Engineer: An aspartate near the end of the target chain offers a negative charge beside a patch of leucine, isoleucine and valine. The target is a helix-turn-helix transcriptional regulator from Thalassomonas, possibly just one domain of it.

Its sequence is: MDGRMLLNSKNLKKLRKIKGLSQEKLAQECKDHRIQLSIASIKRAETGKQVLYRTAAALASYYQVSIDEICSQPG

The binder is a nanobody, numbered sequentially rather than by an antibody scheme, and starts as: QVQLVESGGGSAQPGGSLRLSCAVSGSIDLILSMGWFRQAPGKQRELVARIRVLIDRENYADSVKGRFTISRDNGWNTVYLQSNSLKPEDSAVYYCNVRMLGGRPLETFDYWGQGTQVTVSS

The two are predicted to dock like this:
């Protein structure tokens, strides 16, 4: 089973809202930039549910931050 | 437009202190990091200290650990560098840097101040 982690939902929502994006539009922009990130994964991340490690990496890549800046326990 | 204004530079004796300030003005999106770099003549610009804003975590160059302290105001409009136990080796132009999240995908912006001279006499 792939690794899973909890992300900081407040930080994720803040990052998305600053870009002026809905969850749907974020998913579409990731698709357009070849970042594998589904709306289901975005919803899980922003509601405090565990997500796959690759989902965390995709969000970090899109927002140009490190994973520790968006995890629930920032090291 | 975002502008950075450094202040607090100047001359000091070895062992002395200076407090640098950087005021951020203009249209401000989300700040990802705020910090200080420095450049001495003939050398590359190097990181001195920064704060990663989302986690409020400081990073320091090894050469300044224990002597310099980076801090900020509650609104993240000003970042400070308290520079204690100054050495002649700390003499350089100090540049404020702010990295901001842009509105477009994968977009960040780096903003730089014009620099403020710090000179520590030998």
């Amino acid at each position: 089973m792939d690794g899973r982690m909890l992300l900081n939902s407040k930080n994720l929502k803040k990052l998305r809202k600053i870009k002026g994006l809905s969850q749907e539009k974020l998913a579409q922009e990731c698709k357009d930039h070849r970042i594998q990130l589904s709306i289901a994964s975005i919803k899980r991340a922003e509601t405090g549910k565990q997500v796959l490690y690759r989902t965390a990496a995709a969000l970090a890549s899109y927002y140009q931050v490190s994973i520790d800046e968006i995890c629930s326990q920032p090291g | 437009q975002v502008q950075l204004v450094e202040s607090g530079g100047g001359s000091a004796q070895p062992g002395g202190s200076l407090r640098l300030s950087c005021a951020v003005s203009g249209s401000i999106d989300l700040i990802l990091s705020m910090g200080w770099f420095r450049q001495a003549p003939g050398k590359q610009r190097e990181l001195v200290a920064r704060i990663r804003v989302l986690i409020d975590r400081e990073n320091y160059a090894d050469s300044v650990k224990g002597r310099f302290t980076i801090s900020r105001d509650n609104g993240w409009n000003t970042v400070y560098l308290q520079s204690n136990s100054l050495k002649p080796e700390d003499s350089a132009v100090y540049y404020c840097n702010v990295r901001m999240l842009g509105g477009r995908p994968l977009e960040t912006f780096d903003y730089w101040g014009q620099g403020t001279q710090v000179t520590v006499s030998s």

How do they meet?

Analyst: All structures and outcomes here are model predictions, untested by experiment. That aspartate, D68, forms a salt bridge with R52 in the binder's CDR2. Binder residues L30, L32, L54 and L101 cover the target's L15, I18 and V65, while CDR3 runs past the target's K19 toward H33, Y62 and Q64. This starting design is the current lead.

Engineer: Rate L32S with R52N as positive, negative or null for affinity.

Analyst: Strongly negative, most likely. In the lead, CDR1's L32 rests against the target's V65, and R52 pairs with D68 while touching E69. The variant has no reliable pose. Losing both a hydrophobic contact and a charge pair could explain that, though their shares cannot be separated.

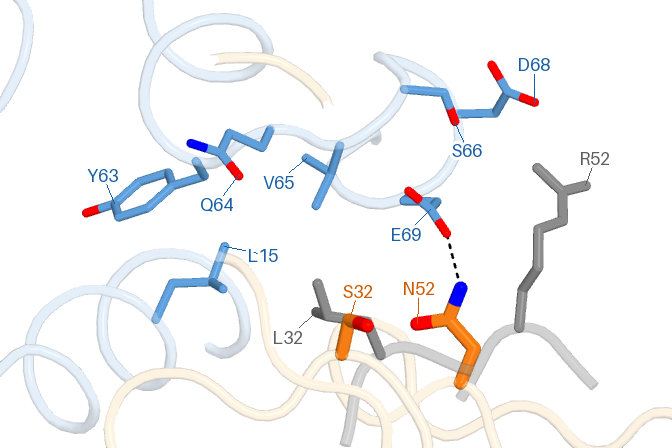
L32S and R52N near the target's V65, D68 and E69, with old side chains gray, new ones orange and target residues blue. In every panel, a dashed line is a polar contact in that particular model; the text goes by what most predictions agree on, which may be fewer bonds.

Engineer: Is R52P alone likely to make the binder stickier?

Analyst: No, it is predicted to be less sticky. Proline still touches E69 but cannot form the salt bridge. The binder's R57 pairs with D68 instead, and its L54 gains a backbone hydrogen bond to the target's N11, while L30 loses the target's K14 and L15. The replacement contacts apparently fall short.

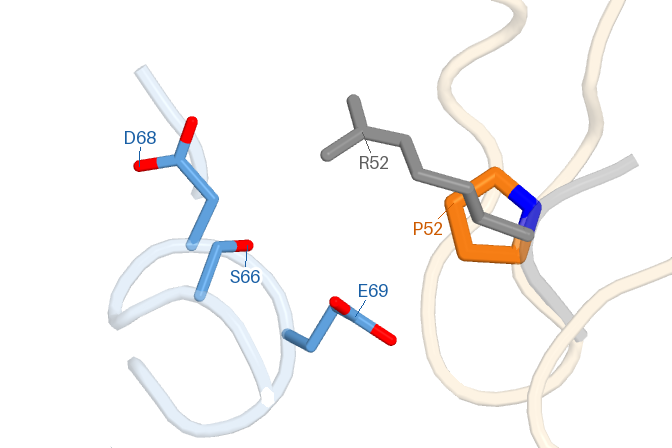
R52P beside the target's S66, D68 and E69.

Engineer: Is the I55R, G102L variant expected to keep, gain or lose binding?

Analyst: It is expected to lose a great deal. The lead's I55, in CDR2, lies against the target's D68, E69 and P74, and G102, in CDR3, hydrogen-bonds to K19 through its backbone. No dependable pose emerges. Arginine might seem suited to those acids, but either larger side chain could crowd the interface.

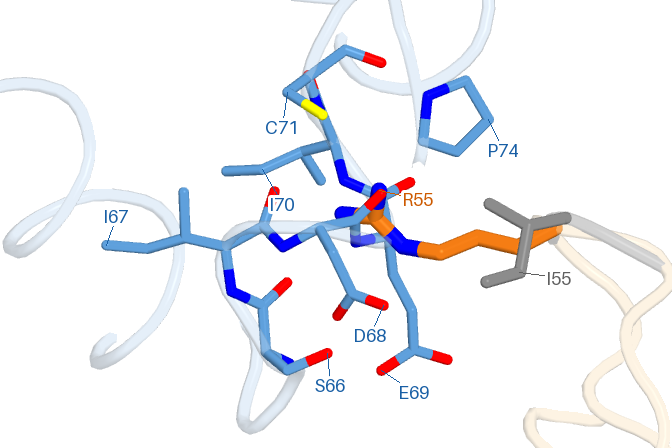
I55R, overlaid on the earlier design's pose, near the target's D68, E69 and P74.

Engineer: How do L54W and P105Q together rate for affinity?

Analyst: Very negative, by prediction. L54 in CDR2 sits between the target's L15 and E69, and P105 in CDR3 meets E29, H33 and Y62. The variant cannot be placed with confidence. Tryptophan may be too bulky, or glutamine may suit the aromatic neighbors poorly.

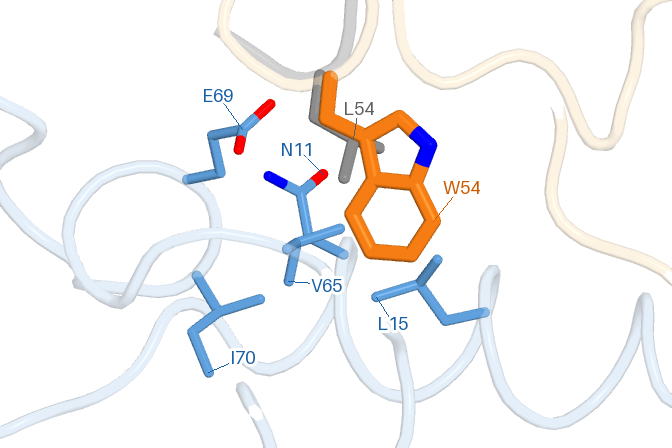
L54W, overlaid on the earlier design's pose, near the target's N11, L15 and E69.

Engineer: Would L32W with R52Y make it stickier?

Analyst: No, likely far less sticky. Two large rings replace the leucine at V65 and the arginine at D68, and the binding pose becomes uncertain. Tyrosine has no positive charge to offer, and tryptophan may not fit the leucine's space.

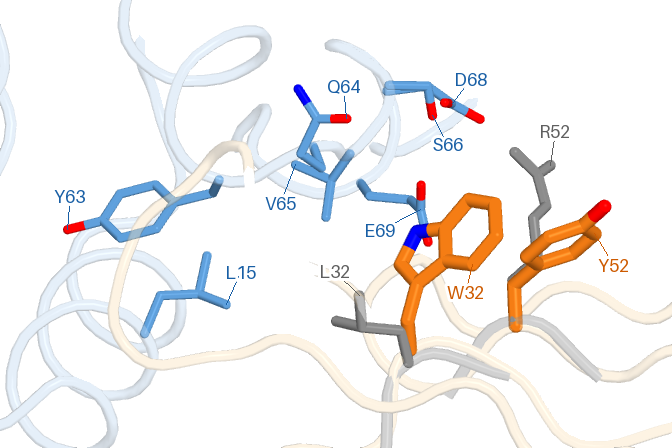
L32W and R52Y, overlaid on the earlier design's pose, near the target's V65, D68 and E69.

Engineer: Should L32A with R52H keep, gain or lose binding?

Analyst: Likely to lose heavily, again without a trustworthy pose. Alanine offers V65 little surface, and histidine, shorter than arginine and mostly neutral, is probably a poor partner for D68.

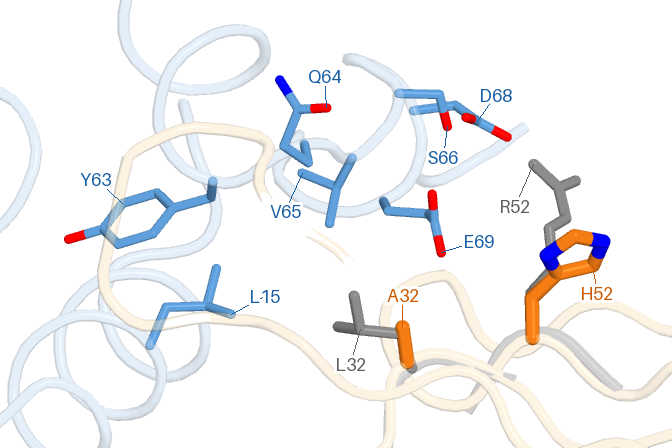
R52H and L32A, overlaid on the earlier design's pose, near the target's V65, D68 and E69.

Engineer: Rate G103R for affinity.

Analyst: Positive, most likely. This CDR3 glycine only grazes the target's K19, whereas arginine hydrogen-bonds to the backbone of I18. Its long side chain plausibly suits the exposed carbonyls at the end of that helix. L30 loses contact with the target's L15, and R57 loses a hydrogen bond to the target's G75, yet this design becomes the current lead.

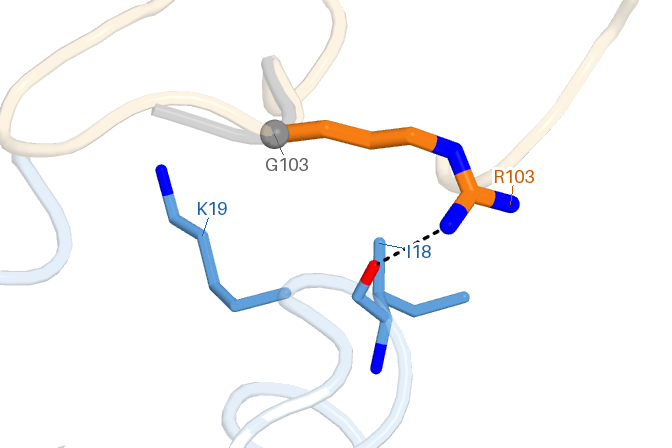
G103R beside the target's I18 and K19.

Engineer: Is L32I with R103G likely to be stickier than that?

Analyst: No, much less sticky in the prediction. Restoring glycine removes the hydrogen bond to I18. Isoleucine only brushes the target's Q64, V65 and E69, and the binder's L101 loses I18 and K19. The drop is larger than the gain from G103R, which suggests that isoleucine's different branching also hurts.

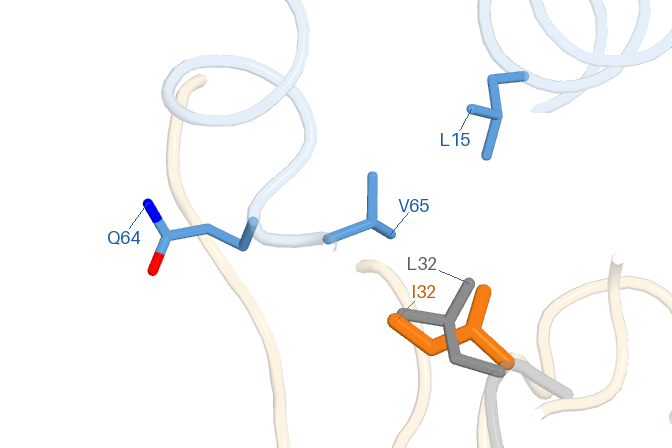
L32I near the target's L15, Q64 and V65.

Engineer: Is the R103K, P105K variant expected to keep, gain or lose binding?

Analyst: Likely to lose binding. K103 keeps the positive charge but not the hydrogen bond to I18. K105 still meets H33 and Y62 but loses E29, despite their opposite charges. New contacts from the binder's L106 and E107 to Q64 do not seem to compensate. Either mutation could be responsible.

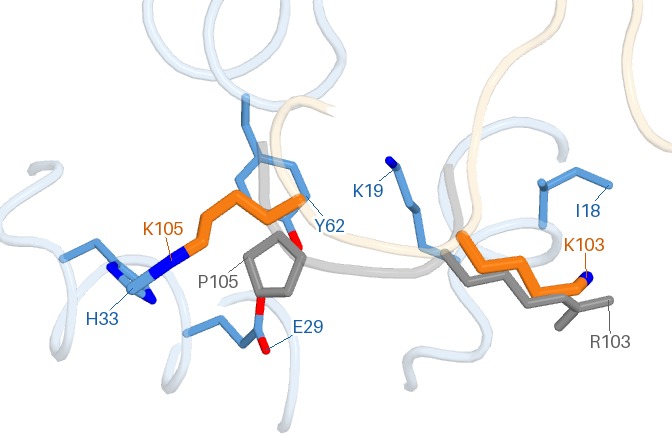
P105K and R103K near the target's I18, K19, E29, H33 and Y62.

Engineer: Positive, negative or null for affinity with P105L?

Analyst: Null, most likely. Leucine meets the same E29, H33 and Y62 as proline, so either nonpolar side chain seems to serve. The binder's L106 trades H33 for Q64, and L30 regains L15. The lead keeps its proline.

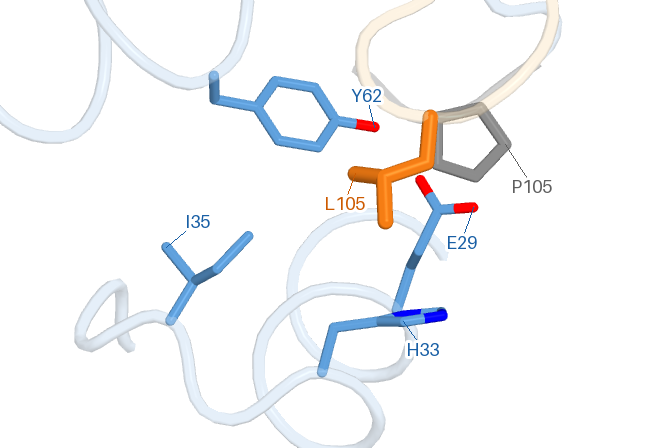
P105L near the target's E29, H33 and Y62.

Engineer: Does L32Y with R52D promise a stickier binder?

Analyst: No, the predicted binding is far weaker. In the current lead, R52 hydrogen-bonds to the target's S66 as well as pairing with D68. Aspartate would put a negative charge beside D68 and E69, and tyrosine may crowd V65. No convincing pose is found.

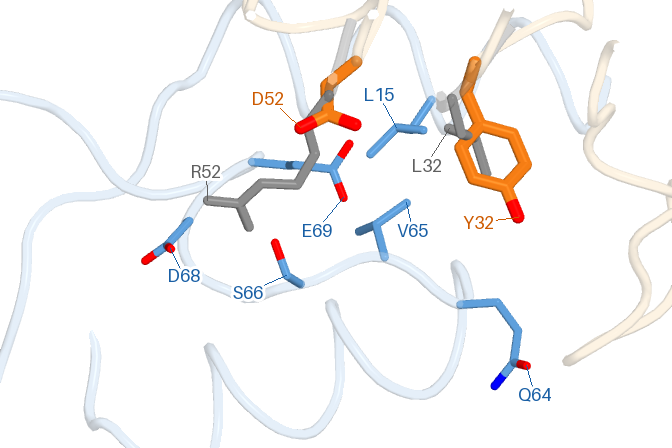
R52D and L32Y near the target's V65, S66, D68 and E69.

Engineer: With R103 in place, would R52P keep, gain or lose binding?

Analyst: Likely to lose it in part. Proline retains E69 but gives up both S66 and D68. Once more R57 takes over the salt bridge and L54 bonds to N11. Two backgrounds now suggest that R57 cannot fully stand in for R52.

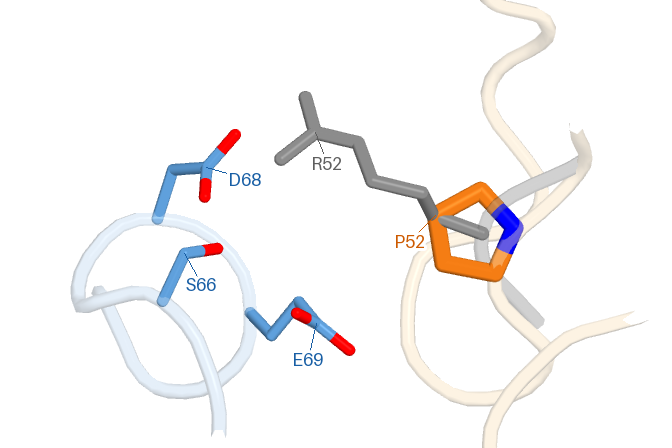
R52P beside the target's S66, D68 and E69.

Engineer: Rate L30Q with L101E.

Analyst: Sharply negative for predicted affinity, with no settled pose. L30 in CDR1 lies against the target's K14 and I18, and L101 in CDR3 against L15, I18 and K19. The lysines might seem to invite glutamate, but burying a charge against L15 and I18 is probably costly. The glutamine's part is unresolved.

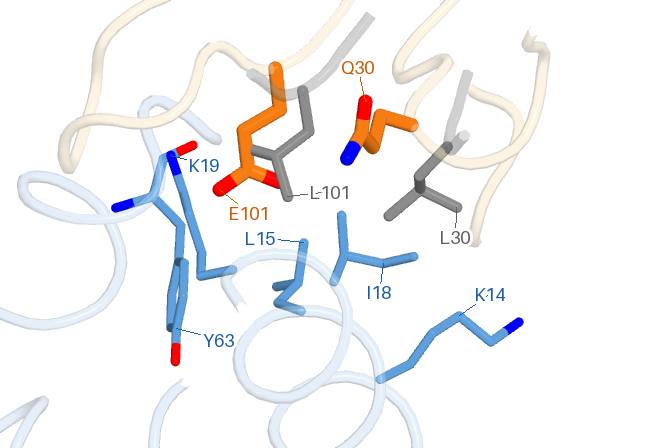
L101E and L30Q, overlaid on the earlier design's pose, near the target's K14, L15, I18 and K19.

Engineer: Are L30S and R104G together likely to make it stickier?

Analyst: Yes, likely stickier, and both carry forward into the new lead. Serine loses K14 and scarcely reaches I18, so leucine is dispensable here. Glycine at 104 keeps the backbone hydrogen bond to K19, which needs no side chain. L101 gains the target's Y63, while P105 loses Y62. Removing a positive charge near K19 may help, but the contacts do not clearly explain the gain or assign it to one mutation.

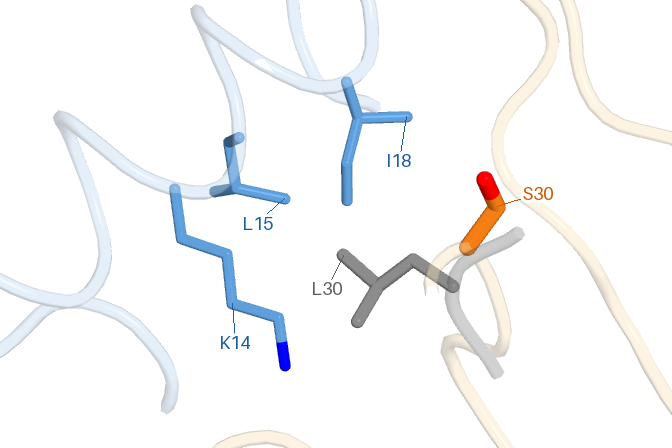
L30S near the target's K14, L15 and I18.

Engineer: Is R103D expected to keep, gain or lose binding?

Analyst: Likely to lose binding. Aspartate makes only glancing contact with I18 and K19, forming no salt bridge with the lysine. It is short and cannot donate arginine's hydrogen bond to the I18 backbone, which probably accounts for the loss.

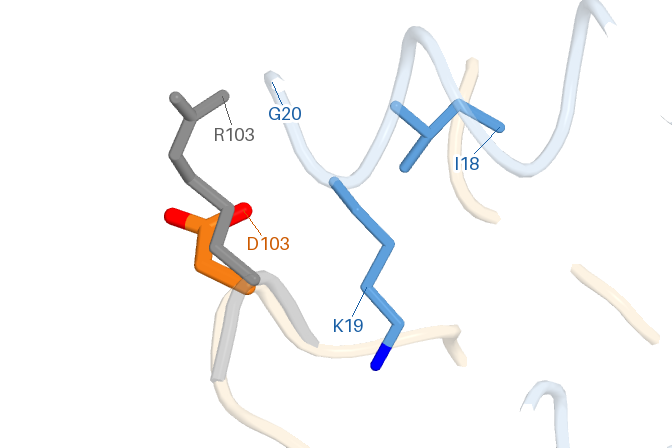
R103D beside the target's I18, K19 and G20.

Engineer: How do I55N and P105L together rate for affinity?

Analyst: Positive, most likely, and both are kept. Asparagine gives up isoleucine's contact with P74 but hydrogen-bonds to D68 and its backbone, while still touching E69. L105 keeps E29 and H33 and recovers Y62. R57 also forms a salt bridge with D68, and R103 lies along K19, though L101 loses L15. P105L was neutral in an earlier lead, which points toward I55N, but that mutation never appears alone.

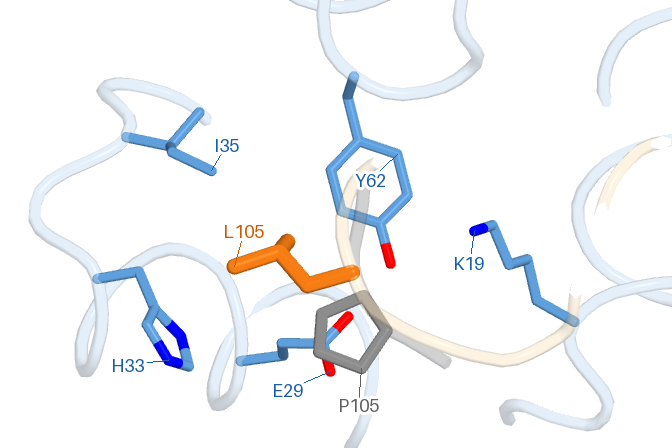
P105L near the target's E29, H33 and Y62.

Engineer: Which design is best overall?

Analyst: That last one, with L30S, I55N, G103R, R104G and P105L. It is predicted to bind far better than the start, and its modelled interface is confident.

Its sequence is: QVQLVESGGGSAQPGGSLRLSCAVSGSIDSILSMGWFRQAPGKQRELVARIRVLNDRENYADSVKGRFTISRDNGWNTVYLQSNSLKPEDSAVYYCNVRMLGRGLLETFDYWGQGTQVTVSS

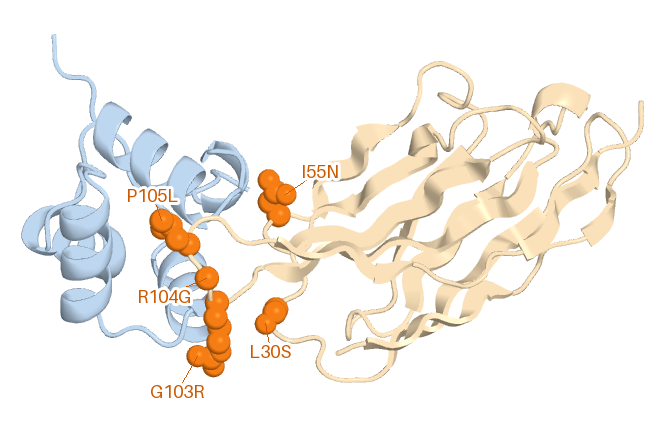
The whole final complex, with the target pale blue, the binder pale orange and side chains that differ from the start as orange spheres.

Engineer: So what does this target want from a binder?

Analyst: The predictions favor positive charges and hydrogen-bond donors around the target's D68, supplied by the binder's R52, N55 and R57. They favor keeping leucines at binder positions 32, 54 and 101 against V65, L15 and I18, though those were only changed alongside other positions.

At the target's K19, they favor backbone hydrogen bonds from G102 and G104, with arginine between them at 103. That arginine bonds to I18 in earlier leads and rests against K19 in the final one. Proline or leucine at 105 suits H33 and Y62, L106 and T108 cover Q64, and position 30 can be small and polar.

They argue against replacing R52 or shortening R103, and, less certainly, against reshaping L32, adding bulk at 54, 55 or 102, or putting a charge at 101. An opposite charge nearby is not enough to justify a mutation, because the side chain must also fit and reach its partner.